Designing a minibinder against MJ0859

The target was MJ0859, an uncharacterized protein from Methanocaldococcus jannaschii.

Target sequence: MNIMRIPRLYVENAEKHEGRKVVIENGGKVIKFLDKDEEYEGDGKVLYQVIYDDFDNYVLMGTVTKDMIIEYEVGGVRQITYIKKGTKLLEIPAEGYKVYPIVDFGCRILGGHRIAALQSRKGDIRFVNTPVNGIVLFLKEVPAKRENYVFYILPEEEIKFEEE

Starting 70-residue minibinder: LLFELFKNKRAAREFLDWLRRKLSSEEYRGSTFRVVVPGEDDKYDYIVIVFVDEDGNIKITKVYARRRRQ

Folding the sequences together gives this model.
Amino acid sequence: MNIMRIPRLYVENAEKHEGRKVVIENGGKVIKFLDKDEEYEGDGKVLYQVIYDDFDNYVLMGTVTKDMIIEYEVGGVRQITYIKKGTKLLEIPAEGYKVYPIVDFGCRILGGHRIAALQSRKGDIRFVNTPVNGIVLFLKEVPAKRENYVFYILPEEEIKFEEE
Amino acid sequence: LLFELFKNKRAAREFLDWLRRKLSSEEYRGSTFRVVVPGEDDKYDYIVIVFVDEDGNIKITKVYARRRRQ
Repeated sequence: MNIMRIPRLYVENAEKHEGRKVVIENGGKVIKFLDKDEEYEGDGKVLYQVIYDDFDNYVLMGTVTKDMIIEYEVGGVRQITYIKKGTKLLEIPAEGYKVYPIVDFGCRILGGHRIAALQSRKGDIRFVNTPVNGIVLFLKEVPAKRENYVFYILPEEEIKFEEE
Repeated sequence: LLFELFKNKRAAREFLDWLRRKLSSEEYRGSTFRVVVPGEDDKYDYIVIVFVDEDGNIKITKVYARRRRQ
């Protein structure tokens, strides 16, 4: 059995939420993190932790439907990305007999770079490239007969706030 | 929900005990984990999403199947 720590996702107006909360000011700057039962009195906006693997529940036809914060934890270092409601994401599919993601969530990518390798049954290799600079927010594995992934990319021009 | 992944209640309890031991450190509080559990039939892996609350309690928030990669 393998255990992997995954990103924390916080969204506005969560109907069901788990765990912590985050308080942001206008423009998405994080003021503080709150425990589940901790109350906040102030002018900041409270976002509620939800299940990160449900990320695509908050995207409709490429458009983000709720203000969100994603917190990536790597070796005790936080990487925080704010995504404003209405932000348009790039959804890049990768489908084949076998799919080998080259990049994962939290990765910075540059336009023209390879993000996945596709292998045919005969062993031929093709690549999926990103057309834009940006950040991989989420990598979805889609249930299908062939291997099928979707990369959710935040284009660089849509980055409003980012903290390390 | 978790008992559907295992043949019997004992196996499910053993998994929960294992999780509690693995995720007992205070540094894990407020963190979410993806746990891959091999299915007993060689066809599927089960993905278990686990949240550790501020009191150290283990909460399983999602379970889904993924076809095992060959």

All structures and binding effects described here were predicted by computation, and none was measured.

The binder's first strand lay alongside the target's N-terminal segment, with binder S31 to V36 spanning a run of backbone hydrogen bonds to target I6, M4 and N2. Its first helix covered target M1 and I3. Its third strand and tail reached toward the target's acidic D53, D54, E141 and E147. Each round applied swaps to the best design so far, called the parent sequence.

Round 1. R69→H replaced a tail arginine that formed a salt bridge with target E147 and a hydrogen bond to the backbone of target V99. Predicted binding was essentially unchanged, and the parent sequence stayed. Histidine lay against E147 and hydrogen-bonded to it, perhaps making up for the lost pairing.

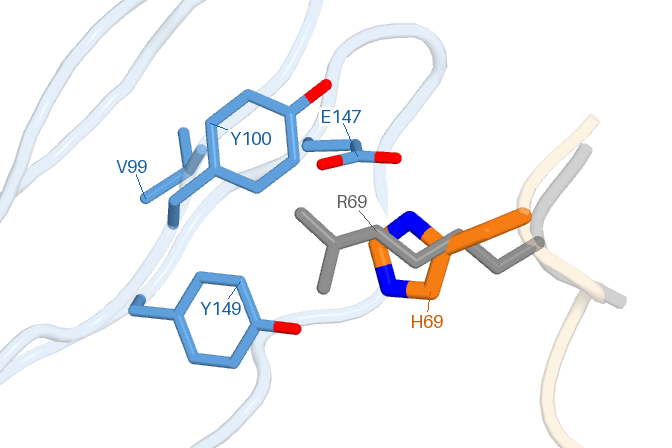
R69→H is shown with the old side chain in gray, the new one in orange, and target V99, Y100, E147 and Y149 in blue. Dashes in these pictures mark polar contacts in a single prediction; the text follows the consensus of the predictions, so the two can differ.

Round 2. K22→E + T32→S + R69→H combined that tail swap with changes to a helix lysine touching target I3 and a strand threonine that touched target I6 and hydrogen-bonded to target Q49. The set was predicted to improve binding and became the parent sequence. E22 still touched I3, and H69 again engaged target E147. S32 kept its hold on I6 but released Q49, which bonded to the backbone of binder G30 instead. This round alone could not assign credit.

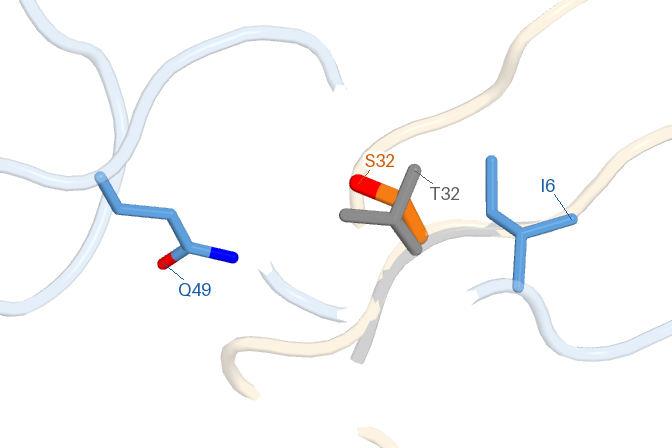
T32→S is shown beside target I6 and Q49.

Round 3. Y64→W enlarged a third-strand residue that touched and hydrogen-bonded to target D53. Computed to be slightly favorable, the swap was carried forward. Tryptophan stayed against D53 while hydrogen-bonding to target E141, so spanning the two may have supplied the small gain.

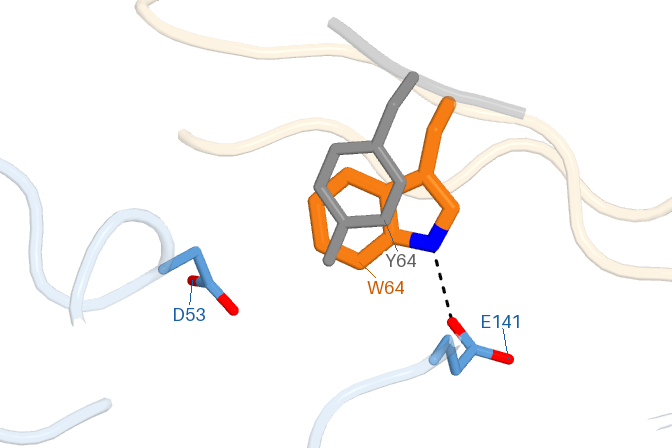
Y64→W is shown with target D53 and E141.

Round 4. H69→D exchanged a histidine that rested against target K98, Y100 and E147. The swap was computed to be roughly neutral and was not kept. Aspartate retained the K98 contact but sat near the like charge of E147, suggesting a forgiving position.

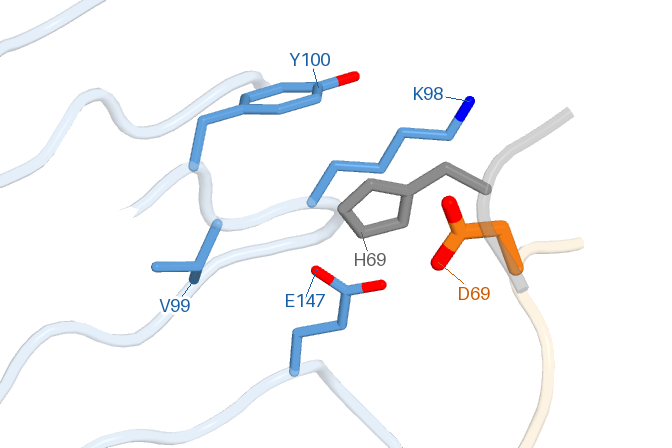
H69→D appears among target K98, V99, Y100 and E147.

Round 5. S32→T restored a methyl group to the strand residue paired with target I6. This was predicted to impair binding greatly, and serine stayed. Threonine made the same I6 contacts, but binder E27 and Y28 lost target R5, and binder G30 lost target Q49. The branched side chain may have disturbed the seating of the adjoining loop, which also pointed to serine as a contributor in round 2.

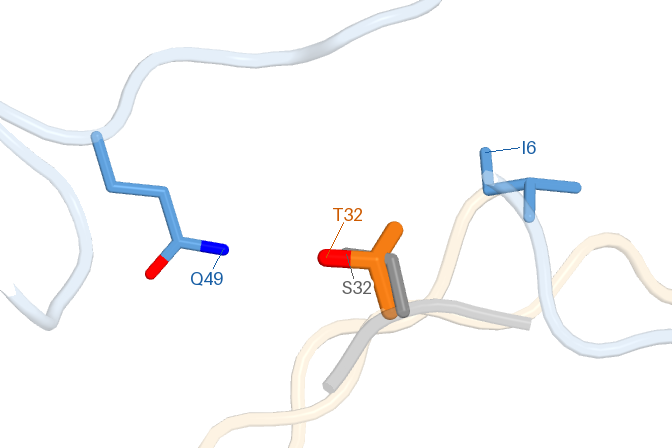
S32→T is shown next to target I6 and Q49.

Round 6. V35→I lengthened a first-strand side chain lying against target I3. Predicted binding hardly moved, so valine remained. Isoleucine also reached target M1, but salt bridges to target R5 and D53 disappeared elsewhere, possibly cancelling any benefit.

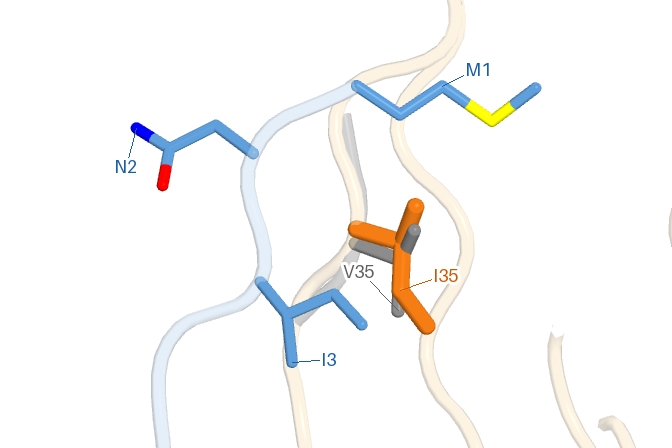
V35→I is shown with target M1, N2 and I3.

Round 7. R29→K altered a loop residue whose backbone hydrogen-bonded to target R20. No appreciable change in binding was predicted, and the parent sequence stood. Lysine kept the bond, as might be expected of a main-chain contact.

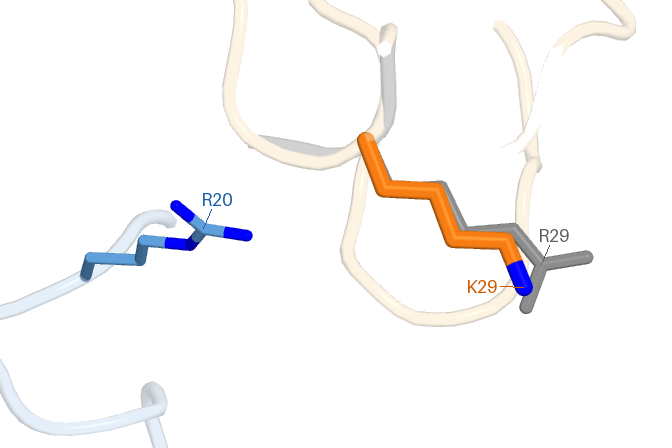
R29→K appears beside target R20.

Round 8. I49→K put a charge in place of a second-strand isoleucine nestled against target I6 and D53. The swap was computed to be strongly unfavorable and was dropped. Lysine formed a salt bridge with target D53 but left I6, while binder R34 lost both its I6 contact and its own bridge to that aspartate. The new ion pair probably just displaced an existing one, at the cost of hydrophobic packing.

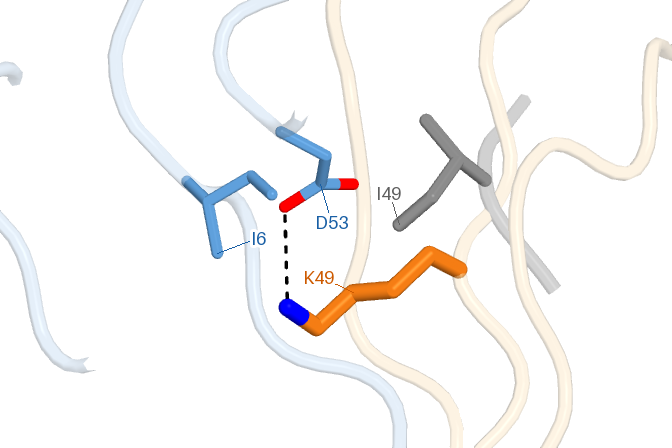
I49→K is shown with target I6 and D53.

Round 9. V35→T + K62→N + H69→Y changed the valine on target I3, a lysine bonded to target D54 and the backbone of target D53, and the histidine at target E147. Together they were predicted to impair binding, and none was kept. T35 and Y69 found backbone hydrogen bonds to target N2 and K145, respectively, but N62 only grazed the target, and binder V36 lost its backbone pairing with N2. Either the missing lysine salt bridge or the frayed strand pairing could have mattered.

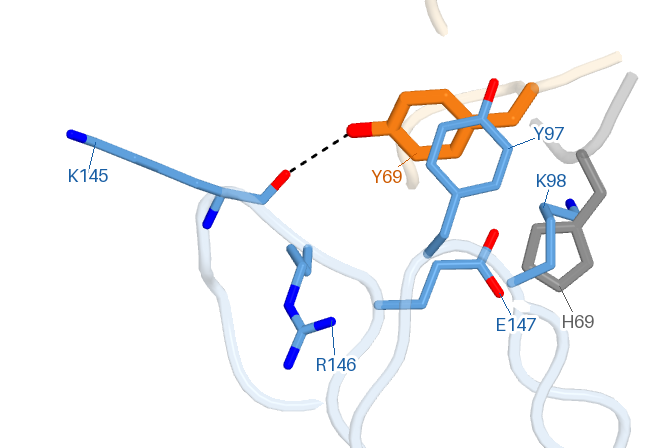
H69→Y is shown near target Y97, K98, K145 and E147, with the old binder overlaid on the new pose.

Round 10. F51→R replaced a second-strand ring resting on target E18 and G19. The computed effect was negligible, and phenylalanine stayed. Arginine gained a salt bridge and a backbone hydrogen bond with E18, perhaps offset by contacts lost elsewhere with target I6, Q49 and D53.

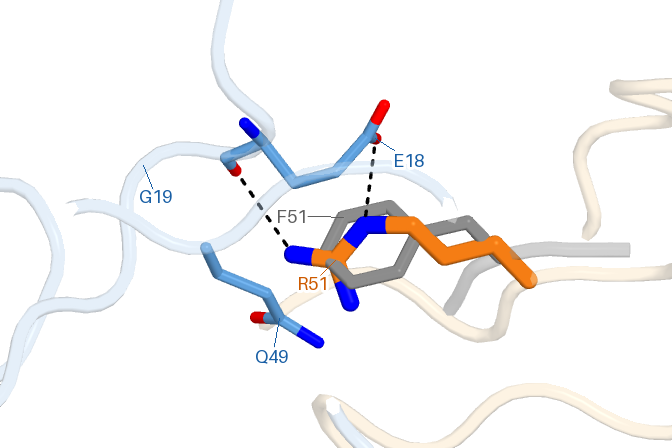
F51→R is shown with target E18, G19 and Q49.

Round 11. R66→Q removed the charge from a third-strand residue salt-bridged to target E141. Binding was predicted to stay about level, and the swap was not adopted. Glutamine still touched E141 and hydrogen-bonded to it, apparently an adequate substitute.

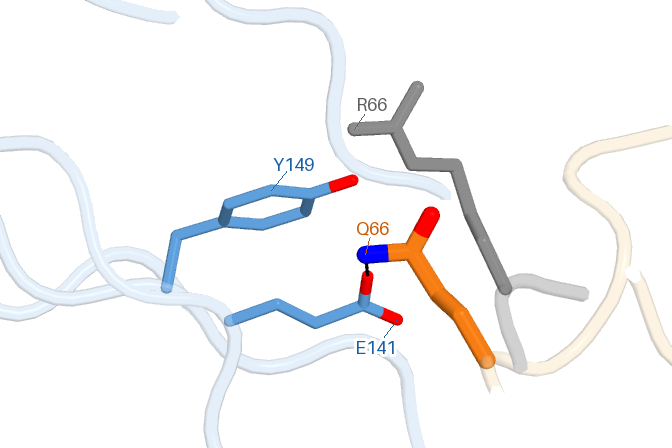
R66→Q appears with target E141 and Y149.

Round 12. Y28→F + F51→R + E54→D changed a tyrosine on target R5, the ring on target E18, and a glutamate bridged to target R20 but close to target D35. The combination was computed to be neutral, leaving the parent sequence in place. F28 kept the R5 contact, and binder D54 kept the R20 bridge while avoiding D35. R51 paired with E18 but approached the positive R20, so gains and losses may have balanced.

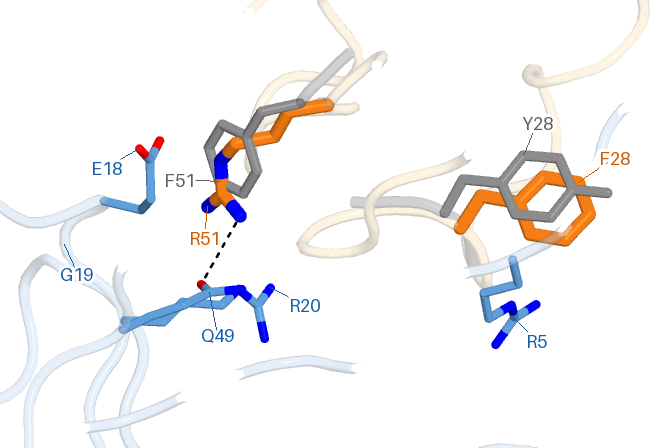
F51→R and Y28→F are shown with target R5, E18, R20 and Q49.

Round 13. E22→K + D42→G + V63→A restored the helix lysine by target I3 and changed two residues with no lasting target contact. Predicted binding was much the same, and the set was not retained. K22 touched I3 as glutamate had, while G42 and A63 stayed off the interface. Charge at binder position 22 therefore seemed to matter little, although it was not tested alone.

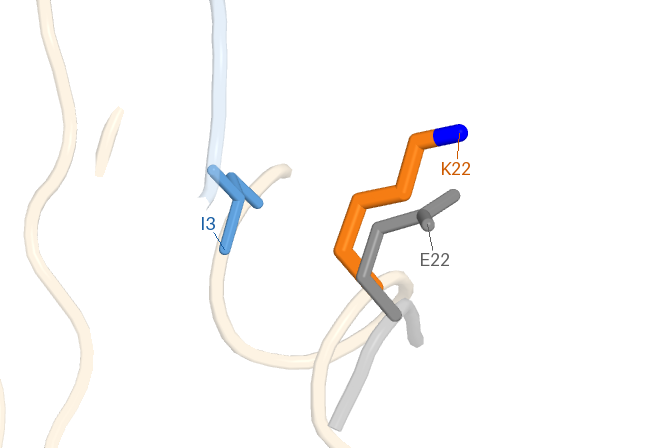
E22→K is shown beside target I3.

Round 14. S31→G + F51→I + W64→Y replaced a serine hydrogen-bonded to target R8, the ring on target E18 and G19, and the tryptophan spanning target D53 and E141. The set was computed to be unfavorable and was discarded. G31 and I51 made only glancing contact, Y64 engaged D53 without E141, and the binder loop lost contacts with target R5 and R20. Tyrosine had already fared slightly worse than tryptophan, but the shares of the other swaps were unresolved.

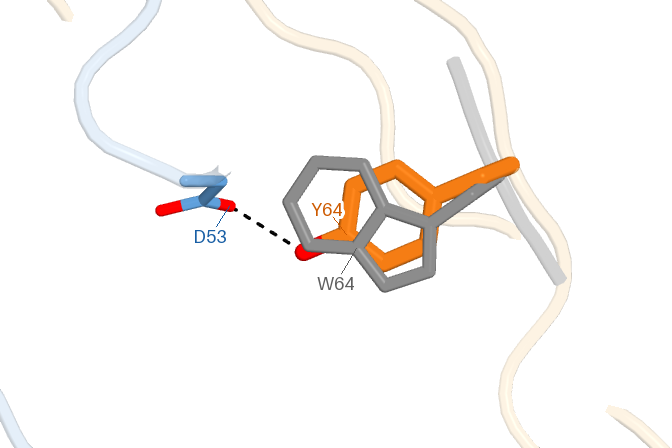
W64→Y is shown at target D53, with the old binder overlaid on the new pose.

Round 15. S31→D placed an acid where serine hydrogen-bonded to target R8. The swap was predicted to improve binding and was kept. Aspartate lay against target R5 and formed salt bridges with both R5 and R8. It probably helped by complementing this positive patch while leaving the strand pairing intact.

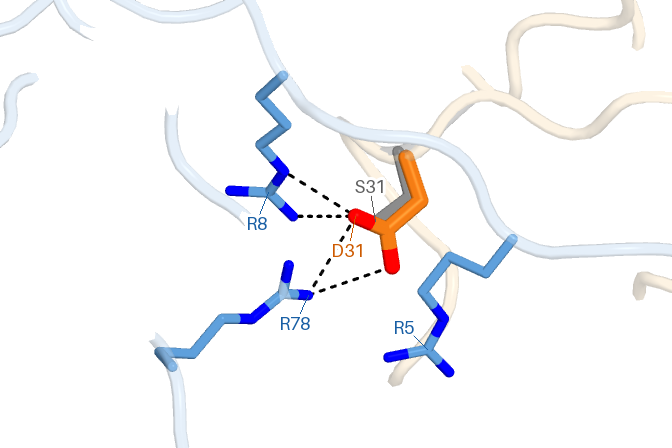
S31→D is shown with target R5, R8 and R78.

The best design carried K22→E + S31→D + T32→S + Y64→W + R69→H. It was predicted to bind far better than the starting design, and its interface was modelled with confidence.

Final sequence: LLFELFKNKRAAREFLDWLRRELSSEEYRGDSFRVVVPGEDDKYDYIVIVFVDEDGNIKITKVWARRRHQ

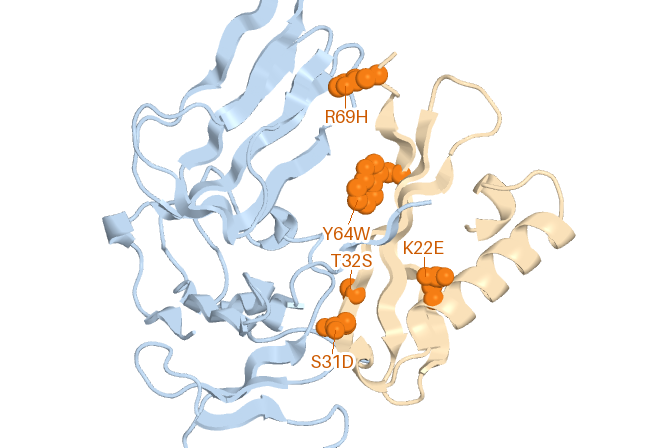
The final complex is shown with the target in pale blue, the binder in pale orange, and the side chains that differ from the start as orange spheres.

The predictions favored a binder whose positions 32, 34 and 36 paired with the target's N-terminal backbone, with hydrophobic F15, W18, F33 and V35 covering target M1 and I3. The clearest preferences in the binder were aspartate at 31 facing target R5 and R8, small unbranched serine at 32, and nonpolar isoleucine at 49 against target I6. Tryptophan at 64 offered a slight predicted advantage, and lysine at 62 looked worth keeping, though only on evidence from combined swaps. Binder positions 29, 66 and 69 tolerated other polar side chains, 35 accepted isoleucine, and 51 accepted arginine. The predictions argued most strongly against threonine at 32 and lysine at 49, where even a new salt bridge did not make up for the contacts lost.